Mutating a minibinder against a bacterial DUF3833 domain-containing protein

The target was a bacterial DUF3833 domain-containing protein.

Target sequence: MQAIVPSWTFFPISNETKGWGIVQDRAGRLTRQFVVTIDGAIDPTGQLTLSEQFHWHDGEQSTRTWVIRSPSQNLYEGKAGDVVGTAFGQAAGNALSWKYVLLLEVEGRKWKVDLDDWMFLQPDEVLINRTKLSKFGFHLGDVTIVFNKQRKE

Starting binder sequence: NPFFELGLLAAAAADEESADPRTVRRLLESYLDEADREDAEGRSNRSEAERALIRQIRVVLGR

Structure prediction before any mutation:
Amino acid sequence: MQAIVPSWTFFPISNETKGWGIVQDRAGRLTRQFVVTIDGAIDPTGQLTLSEQFHWHDGEQSTRTWVIRSPSQNLYEGKAGDVVGTAFGQAAGNALSWKYVLLLEVEGRKWKVDLDDWMFLQPDEVLINRTKLSKFGFHLGDVTIVFNKQRKE
Amino acid sequence: NPFFELGLLAAAAADEESADPRTVRRLLESYLDEADREDAEGRSNRSEAERALIRQIRVVLGR
């Protein structure tokens, strides 16, 4: 059984991952900035749980927990509290894409936003992440995050 | 490569949180500001689908 540990076994479990993010509107103007730290763990069922801590430039803080599994090679499923249904991910080479829908409360009204999320692993354990946010096919903005593992000293 | 997949999956969740309600509100406000600018300059040429989106955004933001 040890030799068949699913490919979603995460080495960040032994190390923290840190991300630096910016949000731009559809005209490319900077809207928000944040720093995020992520700690991952594999539960007894083999699912990955990610614990995230966001520190927004405007002083807000937030947290989220994802549960992620791999039903087959290069295919991934993720769930979080505000994701509508299941986020589906596909990997190829150094790239991973996710498509999902968020249900958010904006000014007391529920809104669904479509996310088209791309990640590209780079040398030196750097990950570049870009996500397009849209509604009805119209571009709302983009999120860019650069991740790197935090080394234990 | 398990390290490659691990790093990619760990990063996926962080991106979804960055699209929180306050972020979406600001993007919607920017969308309307740009649309209003385009209208004032006489440069708008919108489909009915986009006009419907703009109406929905105005309702959400109270504008």
């Amino acid at each position: 059984m040890q030799a068949i540990v699913p490919s979603w076994t995460f080495f960040p479990i032994s190390n923290e991952t840190k991300g630096w993010g910016i949000v731009q509107d559809r005209a490319g103007r900077l809207t928000r900035q944040f720093v995020v730290t992520i700690d991952g763990a594999i539960d007894p069922t083999g699912q990955l749980t990610l614990s995230e801590q966001f520190h927004w430039h405007d002083g807000e803080q937030s947290t989220r927990t994802w549960v992620i599994r791999s039903p087959s090679q290069n295919l991934y499923e993720g769930k979080a509290g505000d994701v509508v249904g299941t986020a589906f991910g596909q990997a190829a080479g150094n790239a991973l894409s996710w498509k999902y829908v968020l249900l958010l409360e904006v000014e007391g009204r529920k809104w669904k936003v479509d996310l088209d999320d791309w990640m590209f692993l780079q040398p030196d354990e750097v990950l570049i992440n870009r996500t397009k946010l849209s509604k009805f096919g119209f571009h709302l903005g983009d999120v860019t995050i650069v991740f790197n593992k935090q080394r234990k000293e | 490569n398990p390290f490659f997949e691990l790093g990619l999956l760990a990063a996926a969740a962080a991106d979804e949180e960055s699209a929180d309600p306050r972020t979406v509100r600001r993007l919607l406000e920017s969308y309307l500001d740009e649309a209003d600018r385009e209208d004032a300059e006489g440069r708008s040429n919108r489909s009915e689908a986009e006009r419907a989106l703009i109406r929905q955004i105005r309702v959400v933001l109270g504008r």

All structures and outcomes here were computed predictions, with no experiment behind them.

1. The binder mutant L8->A + E34->Y came out far behind the starting sequence in the prediction. Binder loop residue L8 had rested against target L96 and L121, while E34, in the binder's second helix, had formed a salt bridge with target R29. The mutant could not be placed reliably, and either the smaller hydrophobic side chain or the lost charge could have been responsible.

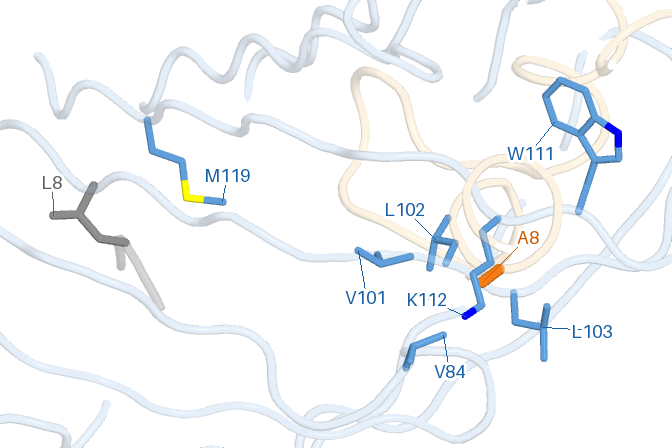
L8->A overlaid on the parent pose, with the old side chain gray, the new one orange and target residues, including L102, W111 and M119, blue. Here and below, any dashes link polar atoms that lie close in one sampled model; the text goes by what most predictions agree on, which may be fewer bonds.

2. L6->Y + S18->A ranked better and became the parent sequence. In the binder's opening loop, L6 had only grazed target F11 and P12, whereas tyrosine lay against target L48 and S70. In the first helix, alanine kept serine's contacts with target F34 and V143, plausibly suiting those nonpolar neighbors better than a hydroxyl did. Neither mutation was tested alone.

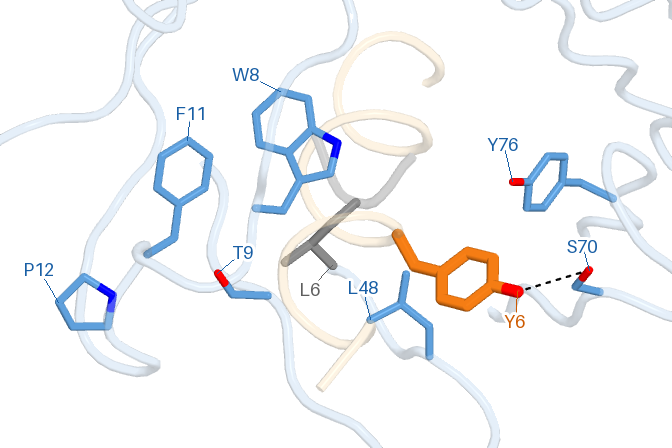
L6->Y with target residues including F11, P12, L48 and S70.

3. F4->Y + L27->F + Y31->Q ranked far worse than the parent sequence, yielding no dependable pose. Binder F4 had touched target P12. In the second helix, binder L27 had fitted against target V23, D25 and G141, and binder Y31 against target R26 and L140. Crowding at position 27 or losing the ring at 31 may have disrupted this face.

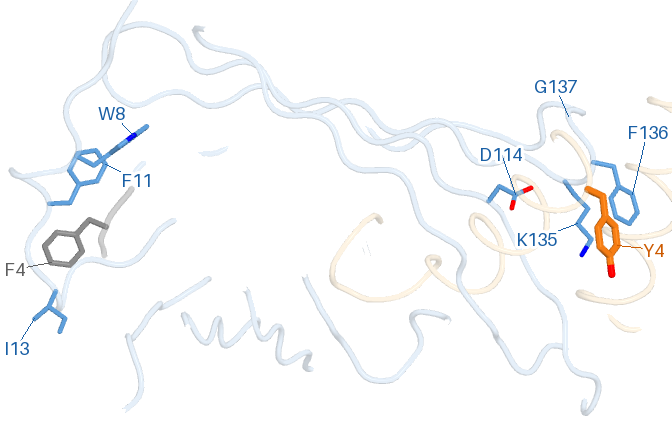
F4->Y overlaid on the parent pose, with target W8, F11 and I13.

4. With A19->S, the binder came out behind. This residue, just after the first helix, exchanged its contact with target L133 for one with target L102 and a hydrogen bond to target R64. The pose shifted, and binder A13 lost its backbone hydrogen bond to target W66. The new polar interaction apparently did not repay the rearrangement.

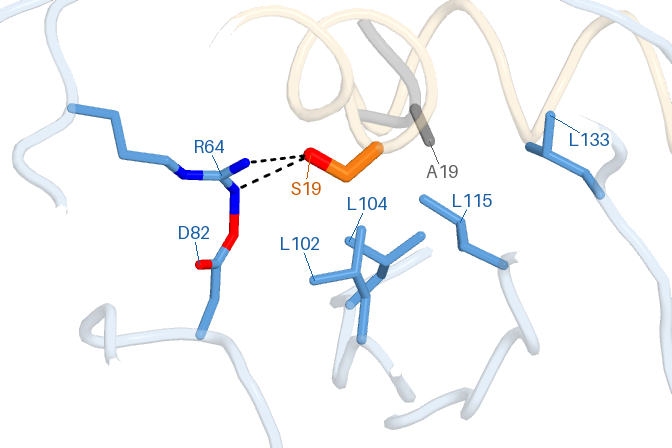
A19->S with target R64, L102 and L133.

5. A10->S + A18->P ranked worse. Binder loop position 10 moved from target L50 to L127, and position 18 left target F34 and V143 for L115, T131 and L133. In the shifted pose, the binder's backbone lost hydrogen bonds to target W66 and E52. Proline lacks an amide hydrogen and may have distorted the first helix, though the serine could also have contributed.

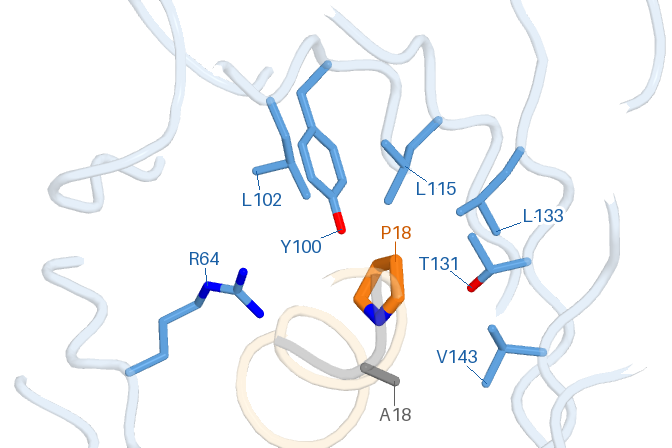
A18->P with target L115, T131, L133 and V143.

6. The single mutation A18->F fell far behind in the prediction. Alanine had tucked its methyl group against target F34 and V143, but with phenylalanine no convincing complex emerged. Since both side chains are hydrophobic, the likely problem was too little room for a ring.

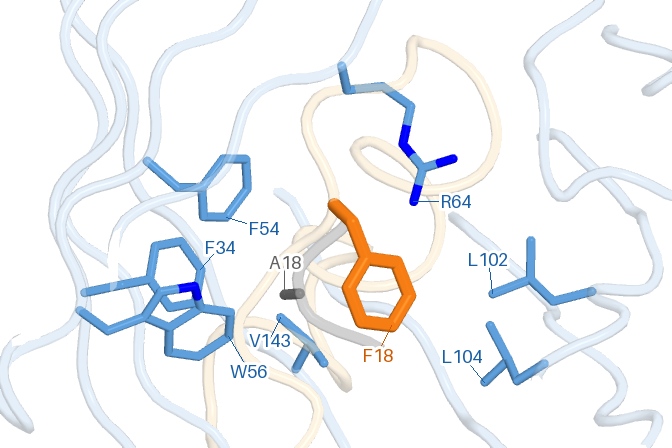
A18->F overlaid on the parent pose, with target F34, F54 and V143.

7. F3->I + S30->A + L53->M ranked far worse, and its placement was uncertain. Binder F3 had contacted target I13 and I42, and binder S30 had hydrogen-bonded to target D25. In the third helix, binder L53 had nestled among target W111, K135, F136 and F138. Alanine removed a bonding hydroxyl while the other mutations reshaped hydrophobic side chains, so no single cause could be assigned.

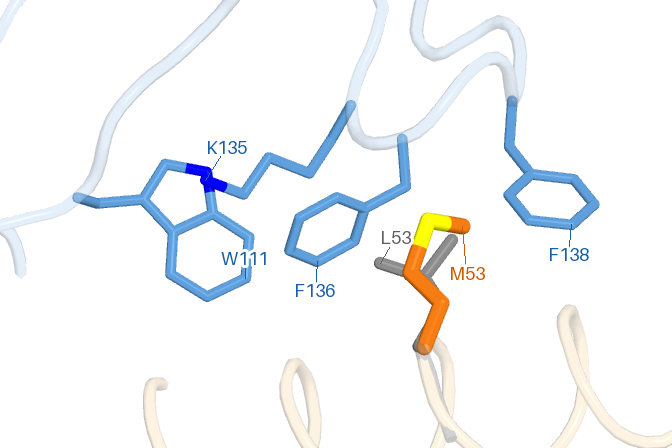
L53->M with target W111, K135, F136 and F138.

8. The prediction put F4->E + A12->M + L27->Y far behind, again without a credible pose. The mutations placed a charge where the binder had touched target P12, a longer side chain where it had met target M119, and a ring beside target V23, D25 and G141. Both mutants with an aromatic residue at binder position 27 had now fared badly, suggesting limited space there without isolating the effect.

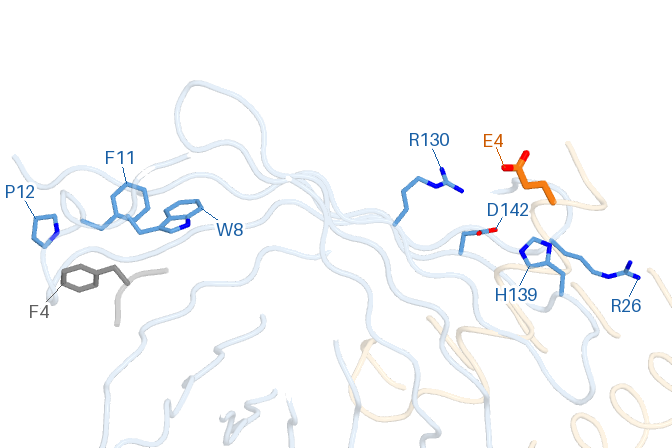
F4->E overlaid on the parent pose, with target W8, F11 and P12.

9. V60->F ranked worse. In the binder's third helix, phenylalanine retained valine's contacts with target V106, R109 and W111 and added a backbone hydrogen bond to that arginine. Elsewhere, however, binder E16, A19 and V24 lost touch with target V83, L133 and V106, respectively. Accommodating the ring may have loosened the fit further along the interface.

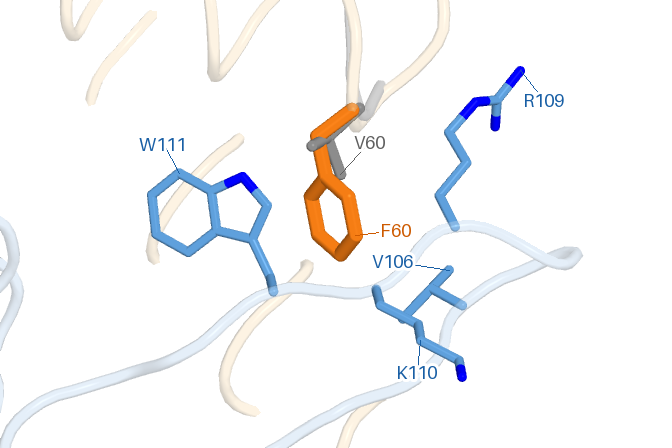
V60->F with target V106, R109, K110 and W111.

10. P21->E + T23->L came out far behind and could not be docked with confidence. Binder P21 had begun the second helix against target L104 and E105, while binder T23 had touched target V23 and hydrogen-bonded to target R32. Leucine could not supply that side-chain bond, and glutamate might have been repelled by target E105. Either change could have mattered.

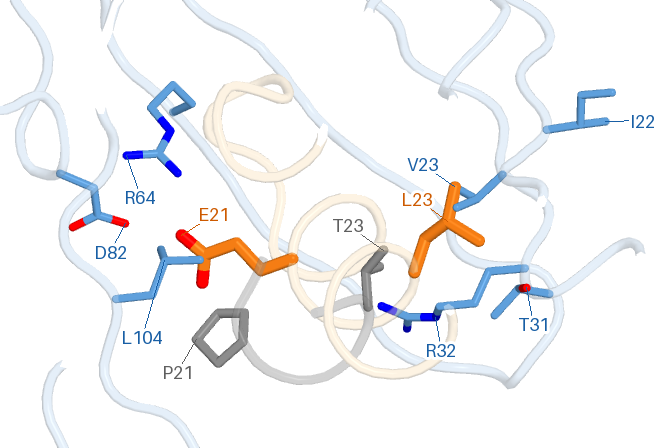
P21->E + T23->L overlaid on the parent pose, with target V23, R32 and L104.

11. For A13->G + A18->Q, the ranking was far worse. Binder A13 had leaned on target W66 and made a backbone hydrogen bond to it, but glycine held no stable contact. As the pose shifted, binder position 18 left target F34 and V143, and glutamine only brushed target Y100, L115, D117 and V143. Glycine's flexibility, glutamine's bulk or both probably unsettled the first helix.

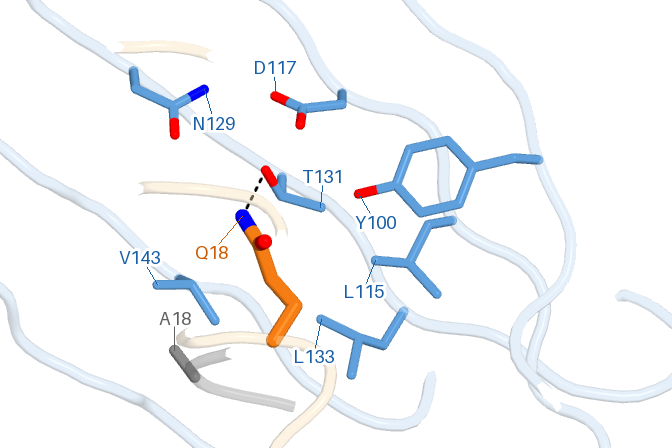
A18->Q with target Y100, L115, D117 and V143.

12. E5->D + E16->D finished about level with the parent sequence and was not kept. Binder position 5 stayed against target W8. Binder E16 had made a salt bridge with target R64 and contacted target W66, V83, Y100 and L102, whereas the shorter aspartate lost these interactions and sat near the like charge of target E52. The contacts did not explain why this cost so little.

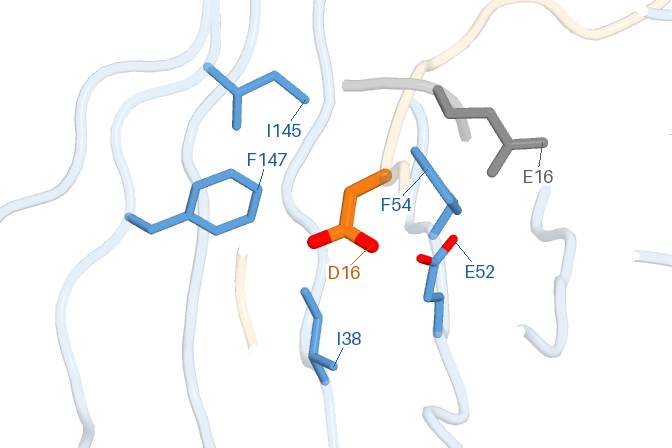
E16->D with target E52, F54 and I145, the parent overlaid on the mutant's pose.

13. A14->Y + E16->V + P21->V ranked about the same, leaving the parent sequence in place. The pose changed, taking binder position 14 from target E52, F54 and F147 to target L50, W66 and I68. Binder V16 occupied the vacated patch, and binder V21 added target V106 to proline's former contacts. New hydrophobic packing may have offset the lost salt bridge and hydrogen bonds.

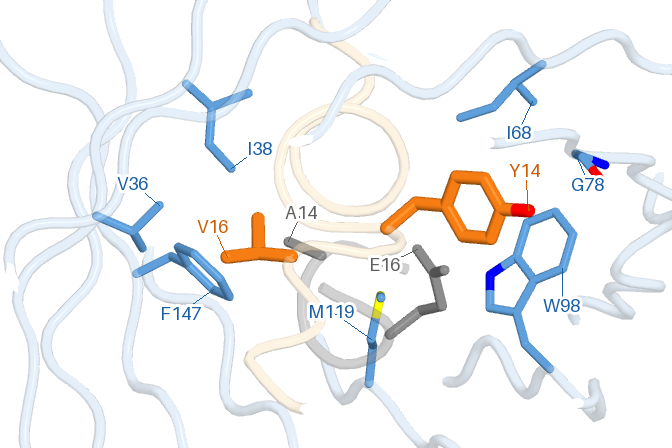
A14->Y + E16->V with target V36, I38, I68 and F147, the parent overlaid on the mutant's pose.

14. L8->I left the ranking essentially unchanged and was not carried forward. In the parent sequence, this loop leucine lay against target W8 and F11, while isoleucine met target W8 and L96. Trading one hydrophobic contact for another appeared to make little difference.

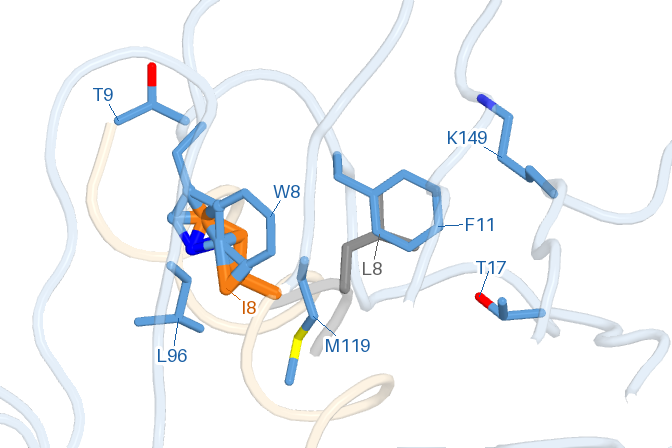
L8->I with target W8, F11 and L96.

15. D15->S came out ahead and was adopted into the parent sequence. In the binder's first helix, aspartate had hydrogen-bonded to target T131, but had also held its negative charge close to target D117. Serine made only glancing contact with target Y100, L115, D117 and T131. Relief of charge repulsion was therefore the likeliest explanation, showing how a residue can form a hydrogen bond and still be unfavorable overall.

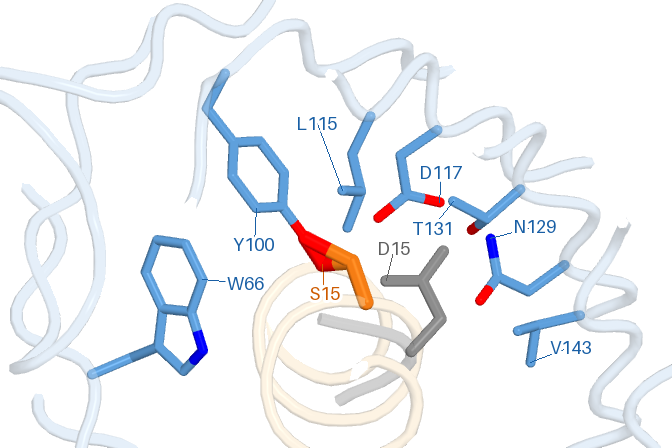
D15->S with target Y100, L115, D117 and T131.

16. L8->S + R26->L roughly tied with the new parent sequence and was set aside. Binder position 8 moved from target Y76 to L96 and M119. In the second helix, leucine preserved arginine's packing against target T31 and R32, but lost a hydrogen bond to that threonine's backbone and a salt bridge with target D58. Removing a positive charge beside target R32 may have compensated.

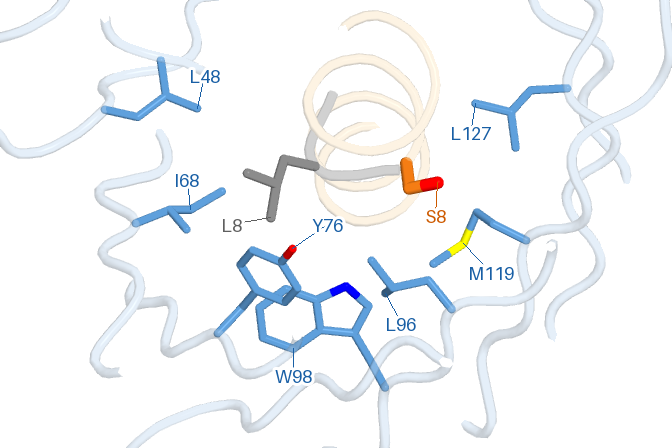
L8->S with target Y76, L96 and M119.

17. S15->A + E17->S + R26->E ranked about level, so the parent sequence stood. Binder position 15 remained neutral and in light contact. Binder position 17 traded a salt bridge with target R64 and a hydrogen bond to target S62 for a hydrogen bond to target E52. Reversing the charge at binder position 26 put an acid near target D58, but also beside the positive target R32, so these effects may have canceled.

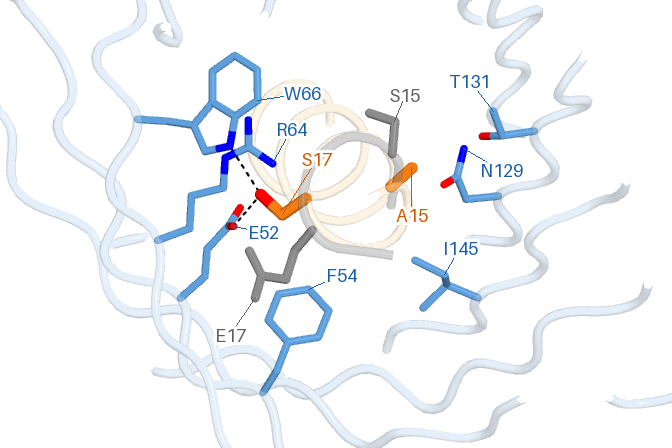
S15->A + E17->S with target E52, F54, R64 and T131.

18. L8->S + A13->L + E16->A ranked better, and all three mutations were kept. Binder S8 only skimmed target K149, whereas leucine had touched target Y76. Binder position 13, previously against target E52, now reached target W66, I68 and W98 and regained the backbone hydrogen bond to target W66. Binder A16 gave up the salt bridge with target R64 but kept a backbone hydrogen bond to target Y100 and no longer held a like charge near target D82. Fuller hydrophobic packing and reduced repulsion were both plausible contributors.

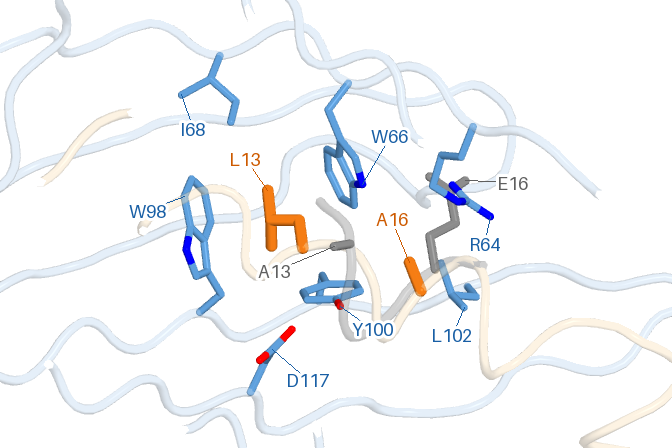
A13->L + E16->A with target R64, W66, I68, W98 and Y100.

The best design overall carried L6->Y + L8->S + A13->L + D15->S + E16->A + S18->A. It ranked far better than the starting sequence, and its interface was predicted with confidence.

Final binder sequence: NPFFEYGSLAAALASAEAADPRTVRRLLESYLDEADREDAEGRSNRSEAERALIRQIRVVLGR

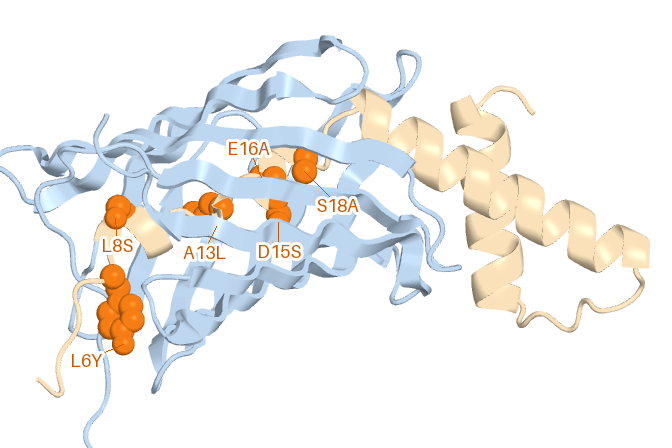
The final complex, with the target pale blue, the binder pale orange and the side chains that differ from the start as orange spheres.

Around the binder's first helix, the predictions favored mostly small, uncharged side chains against the target's strands. The clearest cases were serine over aspartate at binder position 15, near target D117, and alanine at binder positions 18 and 19, against target F34, V143 and L133. Leucine at binder position 13, against target W66, I68 and W98, was favored as part of a combination, as were alanine at 16 and tyrosine at 6.

The other helices carried the rest of the modelled interface unchanged. Binder P21, V24, L27, L28 and Y31 supplied largely hydrophobic packing, and binder L53, I57 and V60 gathered around target W111. Binder T23 and S30 hydrogen-bonded to target R32 and D25, and binder E34 paired with target R29, although none was tested alone. Binder positions 8, 16, 17 and 26 tolerated substitution, so not every salt bridge was needed.

The predictions argued against an acid at binder position 15, serine at 19, and phenylalanine at 18 or 60. Less directly, because other mutations came with them, they also disfavored proline or glutamine at 18, glycine at 13 and aromatic rings at 27.